Designing a minibinder for the acetolactate synthase small subunit

The target is the acetolactate synthase small subunit from Fusobacteriaceae.

Target sequence: MKYREILIIMNNKPGVLSKISGLFQKRGINIETITAGESYPADLVRMTVCGNWDEYTVHQIMAQAEKLFDVRFVKEFDDKKSVDRELALIKLKADDSRRAEIMQVTTIYRGNIVDVGRESLIIEITGGKDKIAGFLDYVETFGILEVARTGVTSMTRGSEM

Starting binder: GKKIITIKQRFSFLGIAEEEAVEFVQAFADTKSEELGFDVEIAETIIELPSGDELILFELTAIREDDEDDQ

This is the structural model for those sequences.
């Protein structure tokens, strides 16, 4: 069992996502994250699927996905050869006395303040899993009101797919 | 004894119709609820991008009631 990432590229048309979801429902496969979106060209959907799986489970997921007519490409990412990114929005408690400190920490993590409320700030962080976790751990003592995370999207480095 | 199980599954969709994304996530919630024997909560967040596109986020969590109340 280890953290693994699978790419699935499929036709962008009604009903295709429903067929993909079936691969995971019937097997009881534990998913940590799924990030899906319109790709380039726009008639394709790019999906990154992540979880903690053994090699047999990954092979079964990939084999089943490859059998679907609308699935165009399936691969497992190599973590040493991929770029992994996630977006998080974090709402923190913040009065006037805390704002400067939160701004400094946000700068250290190369994040952005995207909303200034009366008693709150919303911070946007993009980066790897460890960067986001580190930020959350650091700001916990300020008071985390909300967190929204996309899950990871991944891409192989260089000119390869 | 009270038992709280947290399962965190996250889903995000960009350029995909909300109803289609909801159907996808609901299938996972239903499957997990059946496996666990109790309800799975779905939290949905929609972020509008400058382009006008919507980024739709889901987080699935599993919460079990305290068995102190179930006696």
């Amino acid at each position: 069992m280890k953290y693994r990432e699978i790419l699935i590229i499929m036709n962008n048309k009604p009903g295709v996502l429903s067929k993909i979801s079936g691969l995971f429902q019937k097997r009881g496969i534990n998913i940590e994250t799924i990030t899906a979106g319109e790709s380039y060209p726009a008639d394709l959907v790019r999906m990154t699927v992540c979880g903690n799986w053994d090699e047999y489970t990954v092979h079964q997921i990939m084999a089943q996905a490859e059998k679907l007519f609308d699935v165009r490409f399936v691969k497992e990412f190599d973590d040493k050869k991929s770029v992994d990114r996630e977006l998080a929005l974090i709402k923190l408690k913040a009065d006037d006395s805390r704002r400067a400190e939160i701004m400094q920490v946000t700068t250290i993590y190369r994040g952005n303040i995207v909303d200034v409320g009366r008693e709150s700030l919303i911070i946007e962080i993009t980066g790897g899993k460890d960067k986001i976790a580190g930020f959350l751990d650091y700001v916990e003592t300020f008071g985390i009101l909300e967190v929204a995370r996309t899950g990871v999207t991944s891409m192989t480095r260089g000119s390869e797919m | 004894g009270k038992k709280i199980i947290t399962i965190k599954q996250r889903f995000s969709f960009l350029g995909i119709a909300e109803e289609e994304a909801v159907e996808f996530v609901q299938a996972f919630a239903d499957t997990k609820s059946e496996e666990l024997g109790f309800d799975v909560e779905i939290a949905e967040t929609i972020i509008e991008l400058p382009s006008g596109d919507e980024l739709i986020l889901f987080e699935l969590t599993a919460i079990r009631e305290d068995d102190e109340d179930d006696q």

All structures and binding changes here are computed predictions, not laboratory measurements.

Design 1. Binder Arg10 lies against target Thr33 and Arg149 and forms a salt bridge with target Glu86. Would R10Q be a step backward from the starting binder, our first template?

Prediction: Yes, binding worsens. Gln10 keeps the backbone hydrogen bonds to target Glu32 and Ile34 but loses the side-chain contacts. Arginine's reach and charge probably outweigh any repulsion from target Arg149.

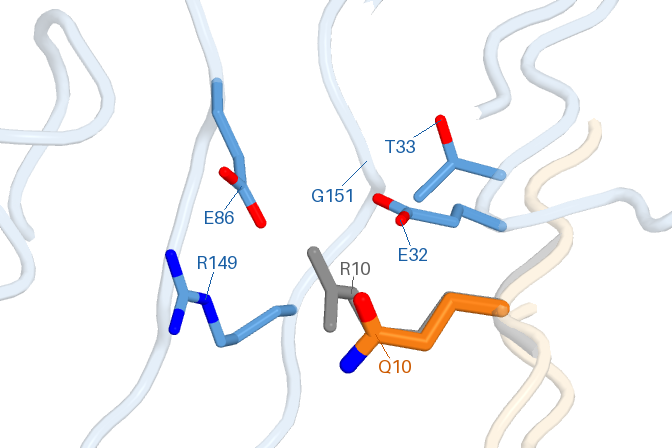
R10Q near target Glu32, Thr33, Glu86 and Arg149, with the old side chain gray, the new one orange and target residues blue. Only one of the repeated predictions is pictured each time, with dashes for its possible hydrogen bonds; some don't hold up in repeat predictions, and the text doesn't count them.

Design 2. Glu20, on the binder's helix, rests against target Leu17. Is the binder improved by E20V?

Prediction: It appears not; binding is about the same, and the template stays. Val20 also touches target Leu17, suggesting that this contact needs no charge.

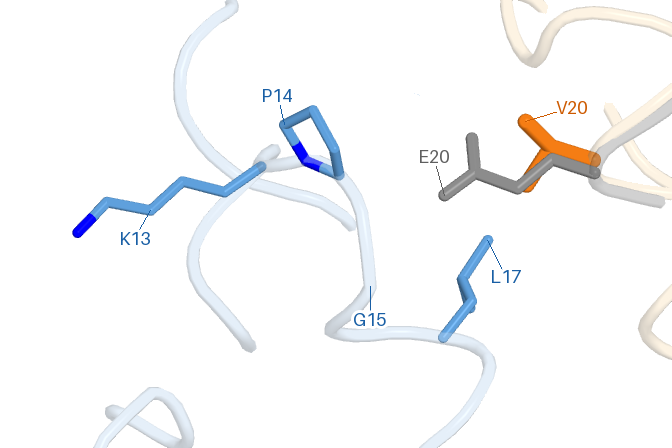
E20V beside target Lys13, Pro14, Gly15 and Leu17.

Design 3. Binder Arg10 pairs with target Glu86, while Leu14, on the same binder strand, makes backbone hydrogen bonds to target Ala36 and Glu38. Would R10Q with L14A hurt the binder's grip?

Prediction: Yes, it would weaken binding. Ala14 preserves the backbone bonds, but Gln10 again gives up the salt bridge and packing. R10Q alone could account for the decline.

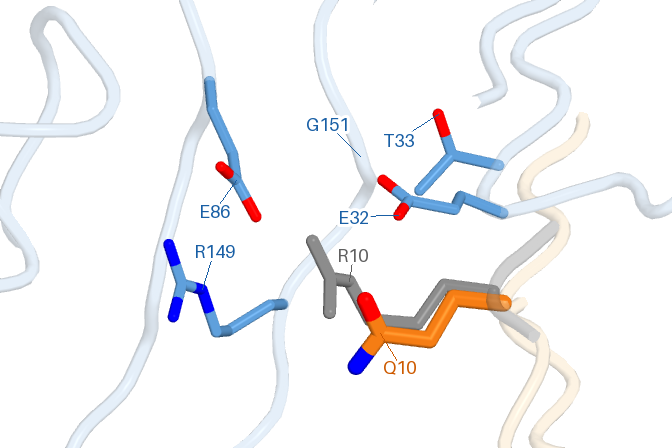
R10Q with target Glu32, Thr33, Glu86 and Arg149.

Design 4. Binder Gln9 hydrogen-bonds to the backbone of target Ile31, and binder Phe28 nestles among target Ser21, Phe24, Ile31 and Ile34. Can Q9F with F28W out-bind the template?

Prediction: No, it falls short. Phe9 trades the hydrogen bond for packing, and Trp28 loses touch with target Ser21 and Ile34. Either the missing bond or a poorly fitting larger ring could be responsible.

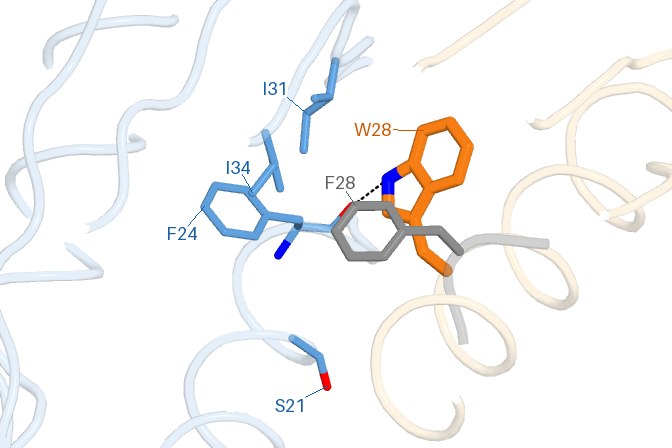
F28W among target Ser21, Phe24, Ile31 and Ile34.

Design 5. Binder Ser12 pairs its backbone with target Ile34 and Ala36, and hydrogen-bonds to target Thr35 and the backbone of Thr150. Will S12W let the binder engage more strongly?

Prediction: No, far less strongly. The binder can no longer be placed reliably on the target. Tryptophan is probably too bulky for a site that suits a small hydroxyl group.

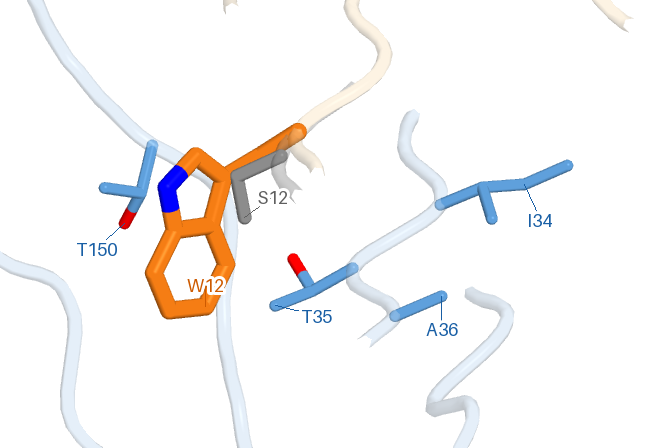
S12W beside target Ile34, Thr35, Ala36 and Thr150.

Design 6. Binder Ser12 makes polar contacts with target Thr35 and Thr150, while binder Leu14 holds target Ala36 and Glu38 through its backbone. If we introduce S12L and L14K, does binding go down?

Prediction: Yes, it drops. Backbone pairing survives at both positions, and Leu12 touches both threonines but cannot replace serine's hydrogen bonds to them. That loss is a plausible cause, though Lys14 may contribute.

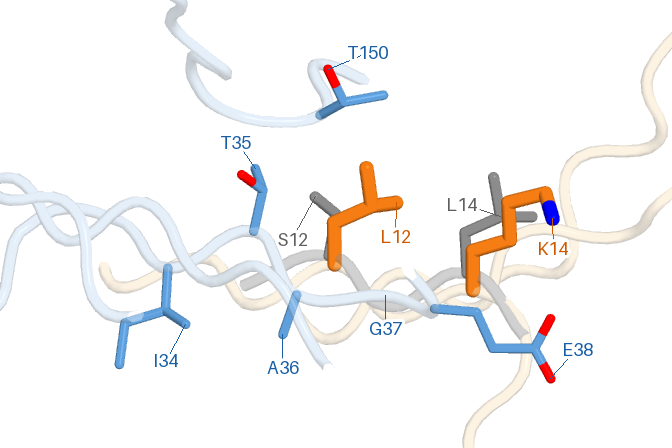
S12L and L14K along target Ile34 through Glu38, with Thr150.

Design 7. Binder Phe24 contacts target Leu17, Ser21, Ile34 and Met47; a helical turn later, binder Phe28 covers the patch around target Ile31. Would F24M with F28R be a step backward?

Prediction: Yes, binding worsens greatly. Met24 loses target Ile34 and Met47, while Arg28 leaves the hydrophobic patch for target Ser21 and Gln25. The new polar contacts seem poor compensation for the lost packing, but neither mutation can be blamed alone.

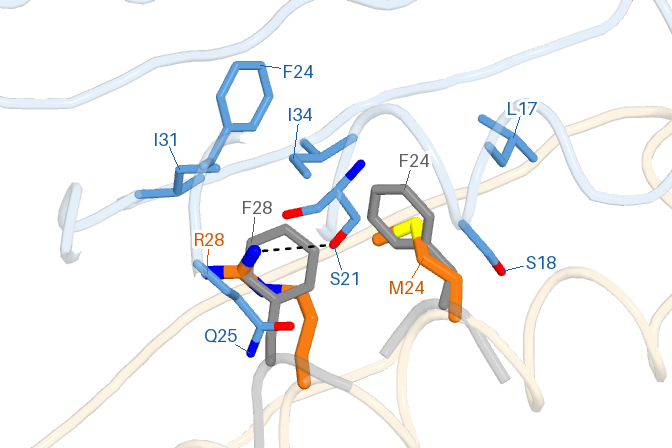
F24M and F28R facing target Leu17, Ser21, Phe24, Gln25, Ile31 and Ile34.

Design 8. Phe13, on the binder's pairing strand, sits against target Ala36, and Glu23, on its helix, only grazes target Ser18. Is the binder improved by F13Y with E23R?

Prediction: It appears not; binding is much worse. No dependable bound arrangement emerges, so contacts cannot tell us whether the added hydroxyl, the reversed charge or both are responsible.

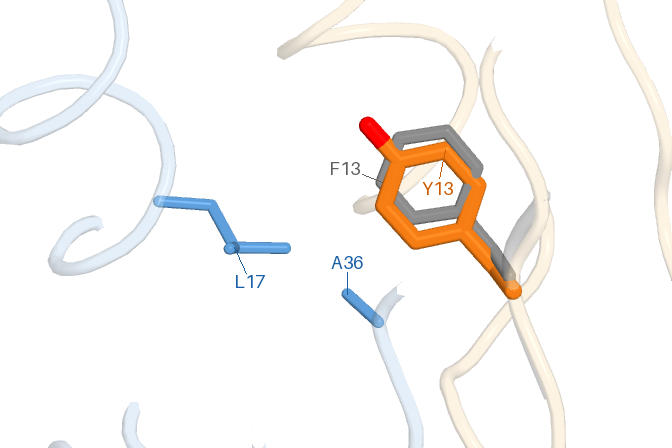
F13Y near target Leu17 and Ala36.

Design 9. Would F13N, replacing only the binder's ring against target Ala36, hurt its grip?

Prediction: Yes, it would weaken binding sharply. The binder's placement is again uncertain. Both replacements at position 13 add polarity, so this site probably prefers a nonpolar side chain.

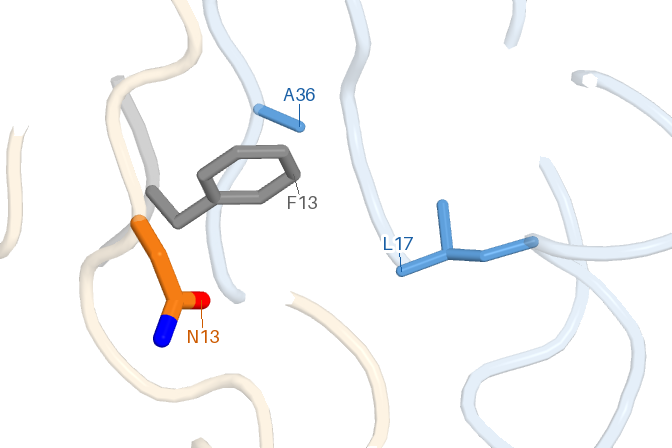
F13N near target Leu17 and Ala36.

Design 10. Binder Phe24 reaches target Leu17, Ser21, Ile34 and Met47. Can the F24V variant out-bind the template?

Prediction: Yes, it can, and it becomes the new template. Val24 touches target Leu17 and Ser18. Binder Gln9 and Phe11 gain packing against target Ile31, and target Leu17 now meets binder Phe13 while largely losing Glu20. The smaller side chain may let the binder's strand settle more snugly.

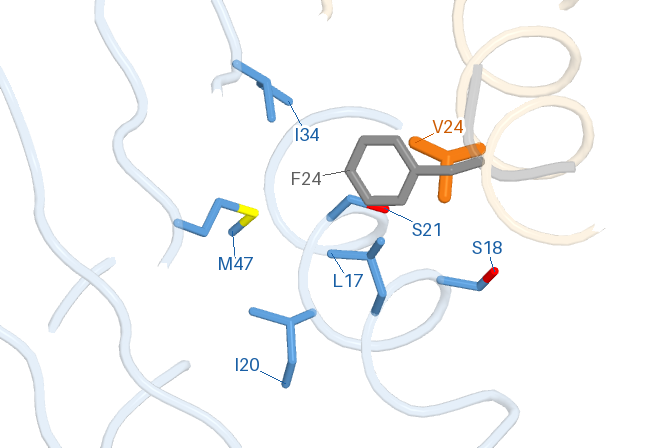
F24V with target Leu17, Ser18, Ser21, Ile34 and Met47.

Design 11. Binder Phe28 now contacts target Ser21, Phe24, Gln25, Ile31 and Ile34, while Ile47, on another binder strand, meets target Leu89. Will F28L with I47M let the binder engage more strongly?

Prediction: No, much less strongly. Met47 still reaches target Leu89, but Leu28 retains only target Ser21, and binder Phe11 loses target Ile31. Removing the broad aromatic ring is the likelier cause, although it is not tested alone.

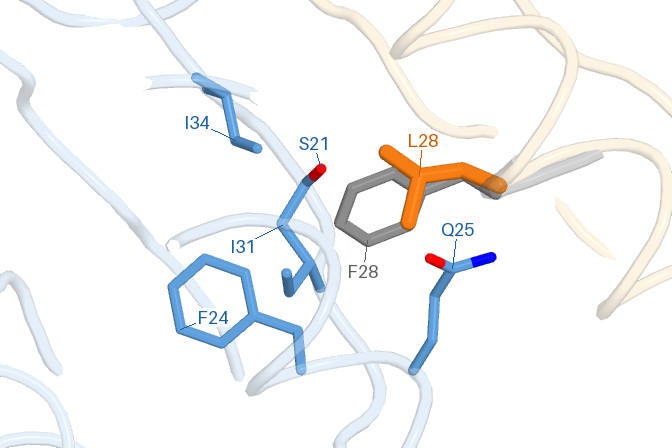
F28L among target Ser21, Phe24, Gln25, Ile31 and Ile34.

Design 12. Binder Glu20 now only brushes target Lys13 and Gly15 through Ser18. If we introduce E20A, does binding go down?

Prediction: No, it holds steady, and the template is kept. Ala20 makes no lasting target contact. Together with E20V, this suggests that the position contributes little.

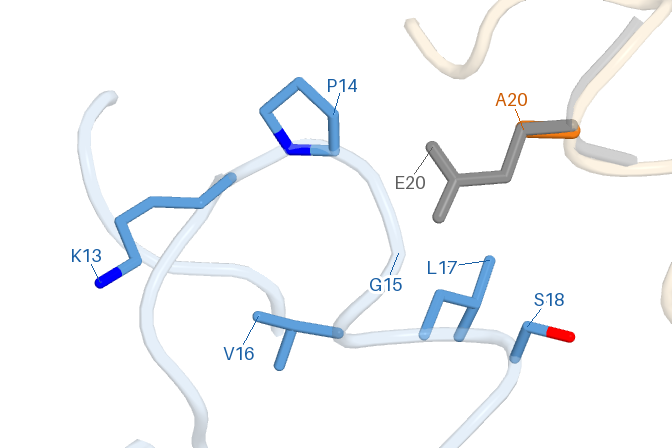
E20A beside target Lys13 through Ser18.

Design 13. Leu57, on the binder's last strand, leans on target Ala148 and Thr150. Would L57A be a step backward?

Prediction: No, more like standing still, so Leu57 stays. Ala57 just skims target Arg149, but binder Thr45 picks up target Ala148 and binder Ile16 meets target Leu17. These contacts may offset the lost packing.

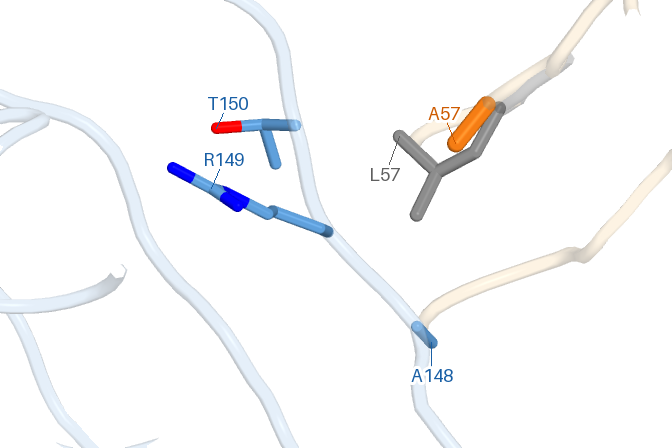
L57A near target Ala148, Arg149 and Thr150.

Design 14. Binder Ile47 touches target Leu89, and binder Leu55 scarcely reaches target Thr150. Is the binder improved by I47L with L55M?

Prediction: It appears not; little changes, and neither mutation is kept. Both strand positions retain their contacts, as might be expected from exchanging similarly sized hydrophobic side chains.

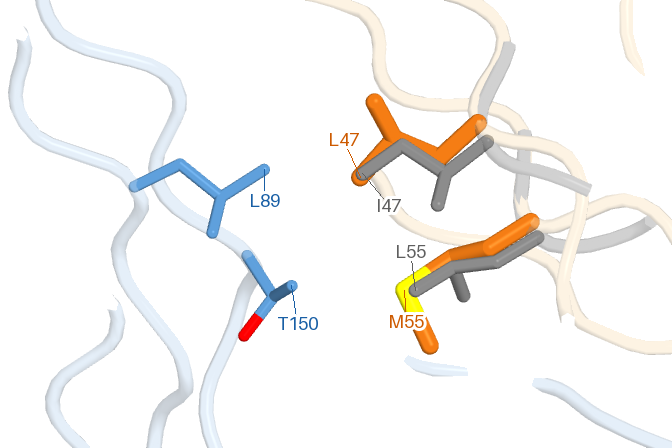
I47L and L55M with target Leu89 and Thr150.

Design 15. In the loops flanking the binder's pairing strand, Lys8 lightly touches target Glu32 and Gly15 has no stable target contact. Would K8P with G15K hurt the binder's grip?

Prediction: No, it would improve it, and both mutations join the template. Lys15 lies against target Glu38 and forms a salt bridge with it. Pro8 makes little contact but may stiffen its loop, and binder Gln9 gains a hydrogen bond to target Asn30. Either mutation, or both, could explain the gain.

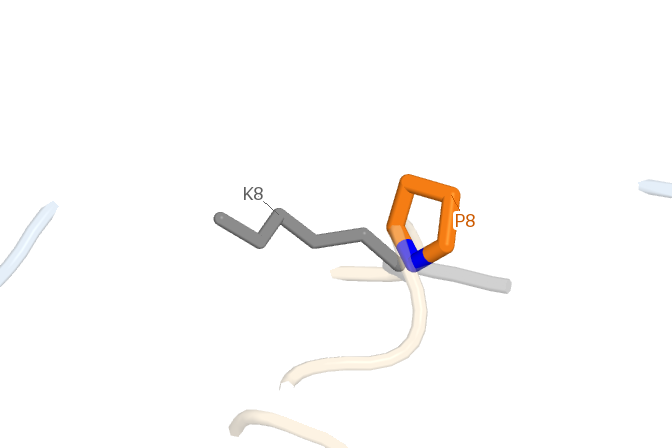
K8P, with no target residue close enough to be drawn.

Design 16. Binder Leu14 makes backbone hydrogen bonds to target Ala36 and Glu38. Can the L14V variant out-bind the template?

Prediction: No, it ties, and Leu14 stays. Valine preserves those bonds, as alanine and lysine do, so this position probably works mainly through its backbone.

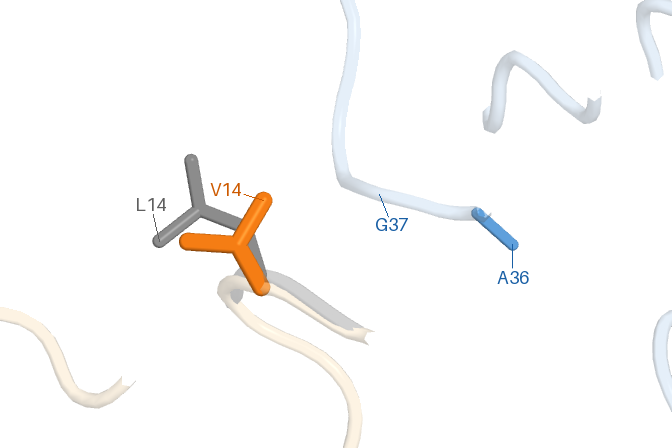
L14V beside target Ala36 and Gly37.

The best overall is design 15, which carries K8P, G15K and F24V. Its interface is modelled with confidence, and it is predicted to bind far better than the starting binder.

Final binder: GKKIITIPQRFSFLKIAEEEAVEVVQAFADTKSEELGFDVEIAETIIELPSGDELILFELTAIREDDEDDQ

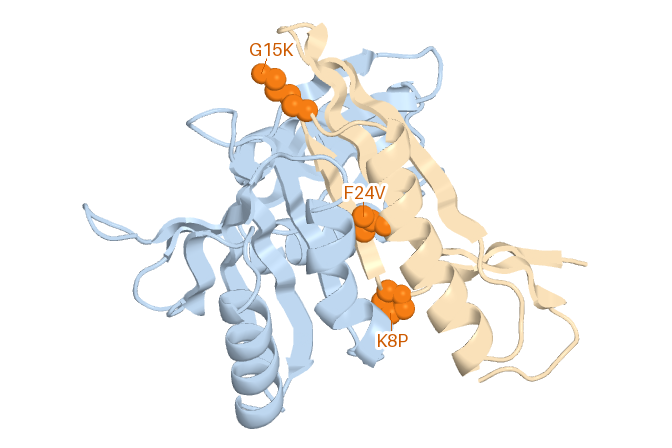
The final complex, with the target pale blue, the binder pale orange and the side chains changed by K8P, G15K and F24V as orange spheres.

The predictions favor a binder strand that pairs its backbone with target Glu32, Ile34, Ala36 and Glu38. Along that strand, they favor Arg10 for its reach to target Glu86, a small hydrogen-bonding Ser12 beside target Thr35 and Thr150, and a nonpolar Phe13 against target Leu17 and Ala36. Avoid glutamine at binder position 10, bulk at 12 and polar side chains at 13.

On the binder's helix, the preferred combination is a compact Val24 near target Leu17 and an aromatic Phe28 over target Phe24, Ile31 and Ile34. Every replacement tried for Phe28 fares worse, though always alongside another mutation. In the loops, Pro8 and a Lys15 facing target Glu38 are favored as a pair. Binder positions 14, 20, 47, 55 and 57 tolerate some change, with no predicted gain from the substitutions tried.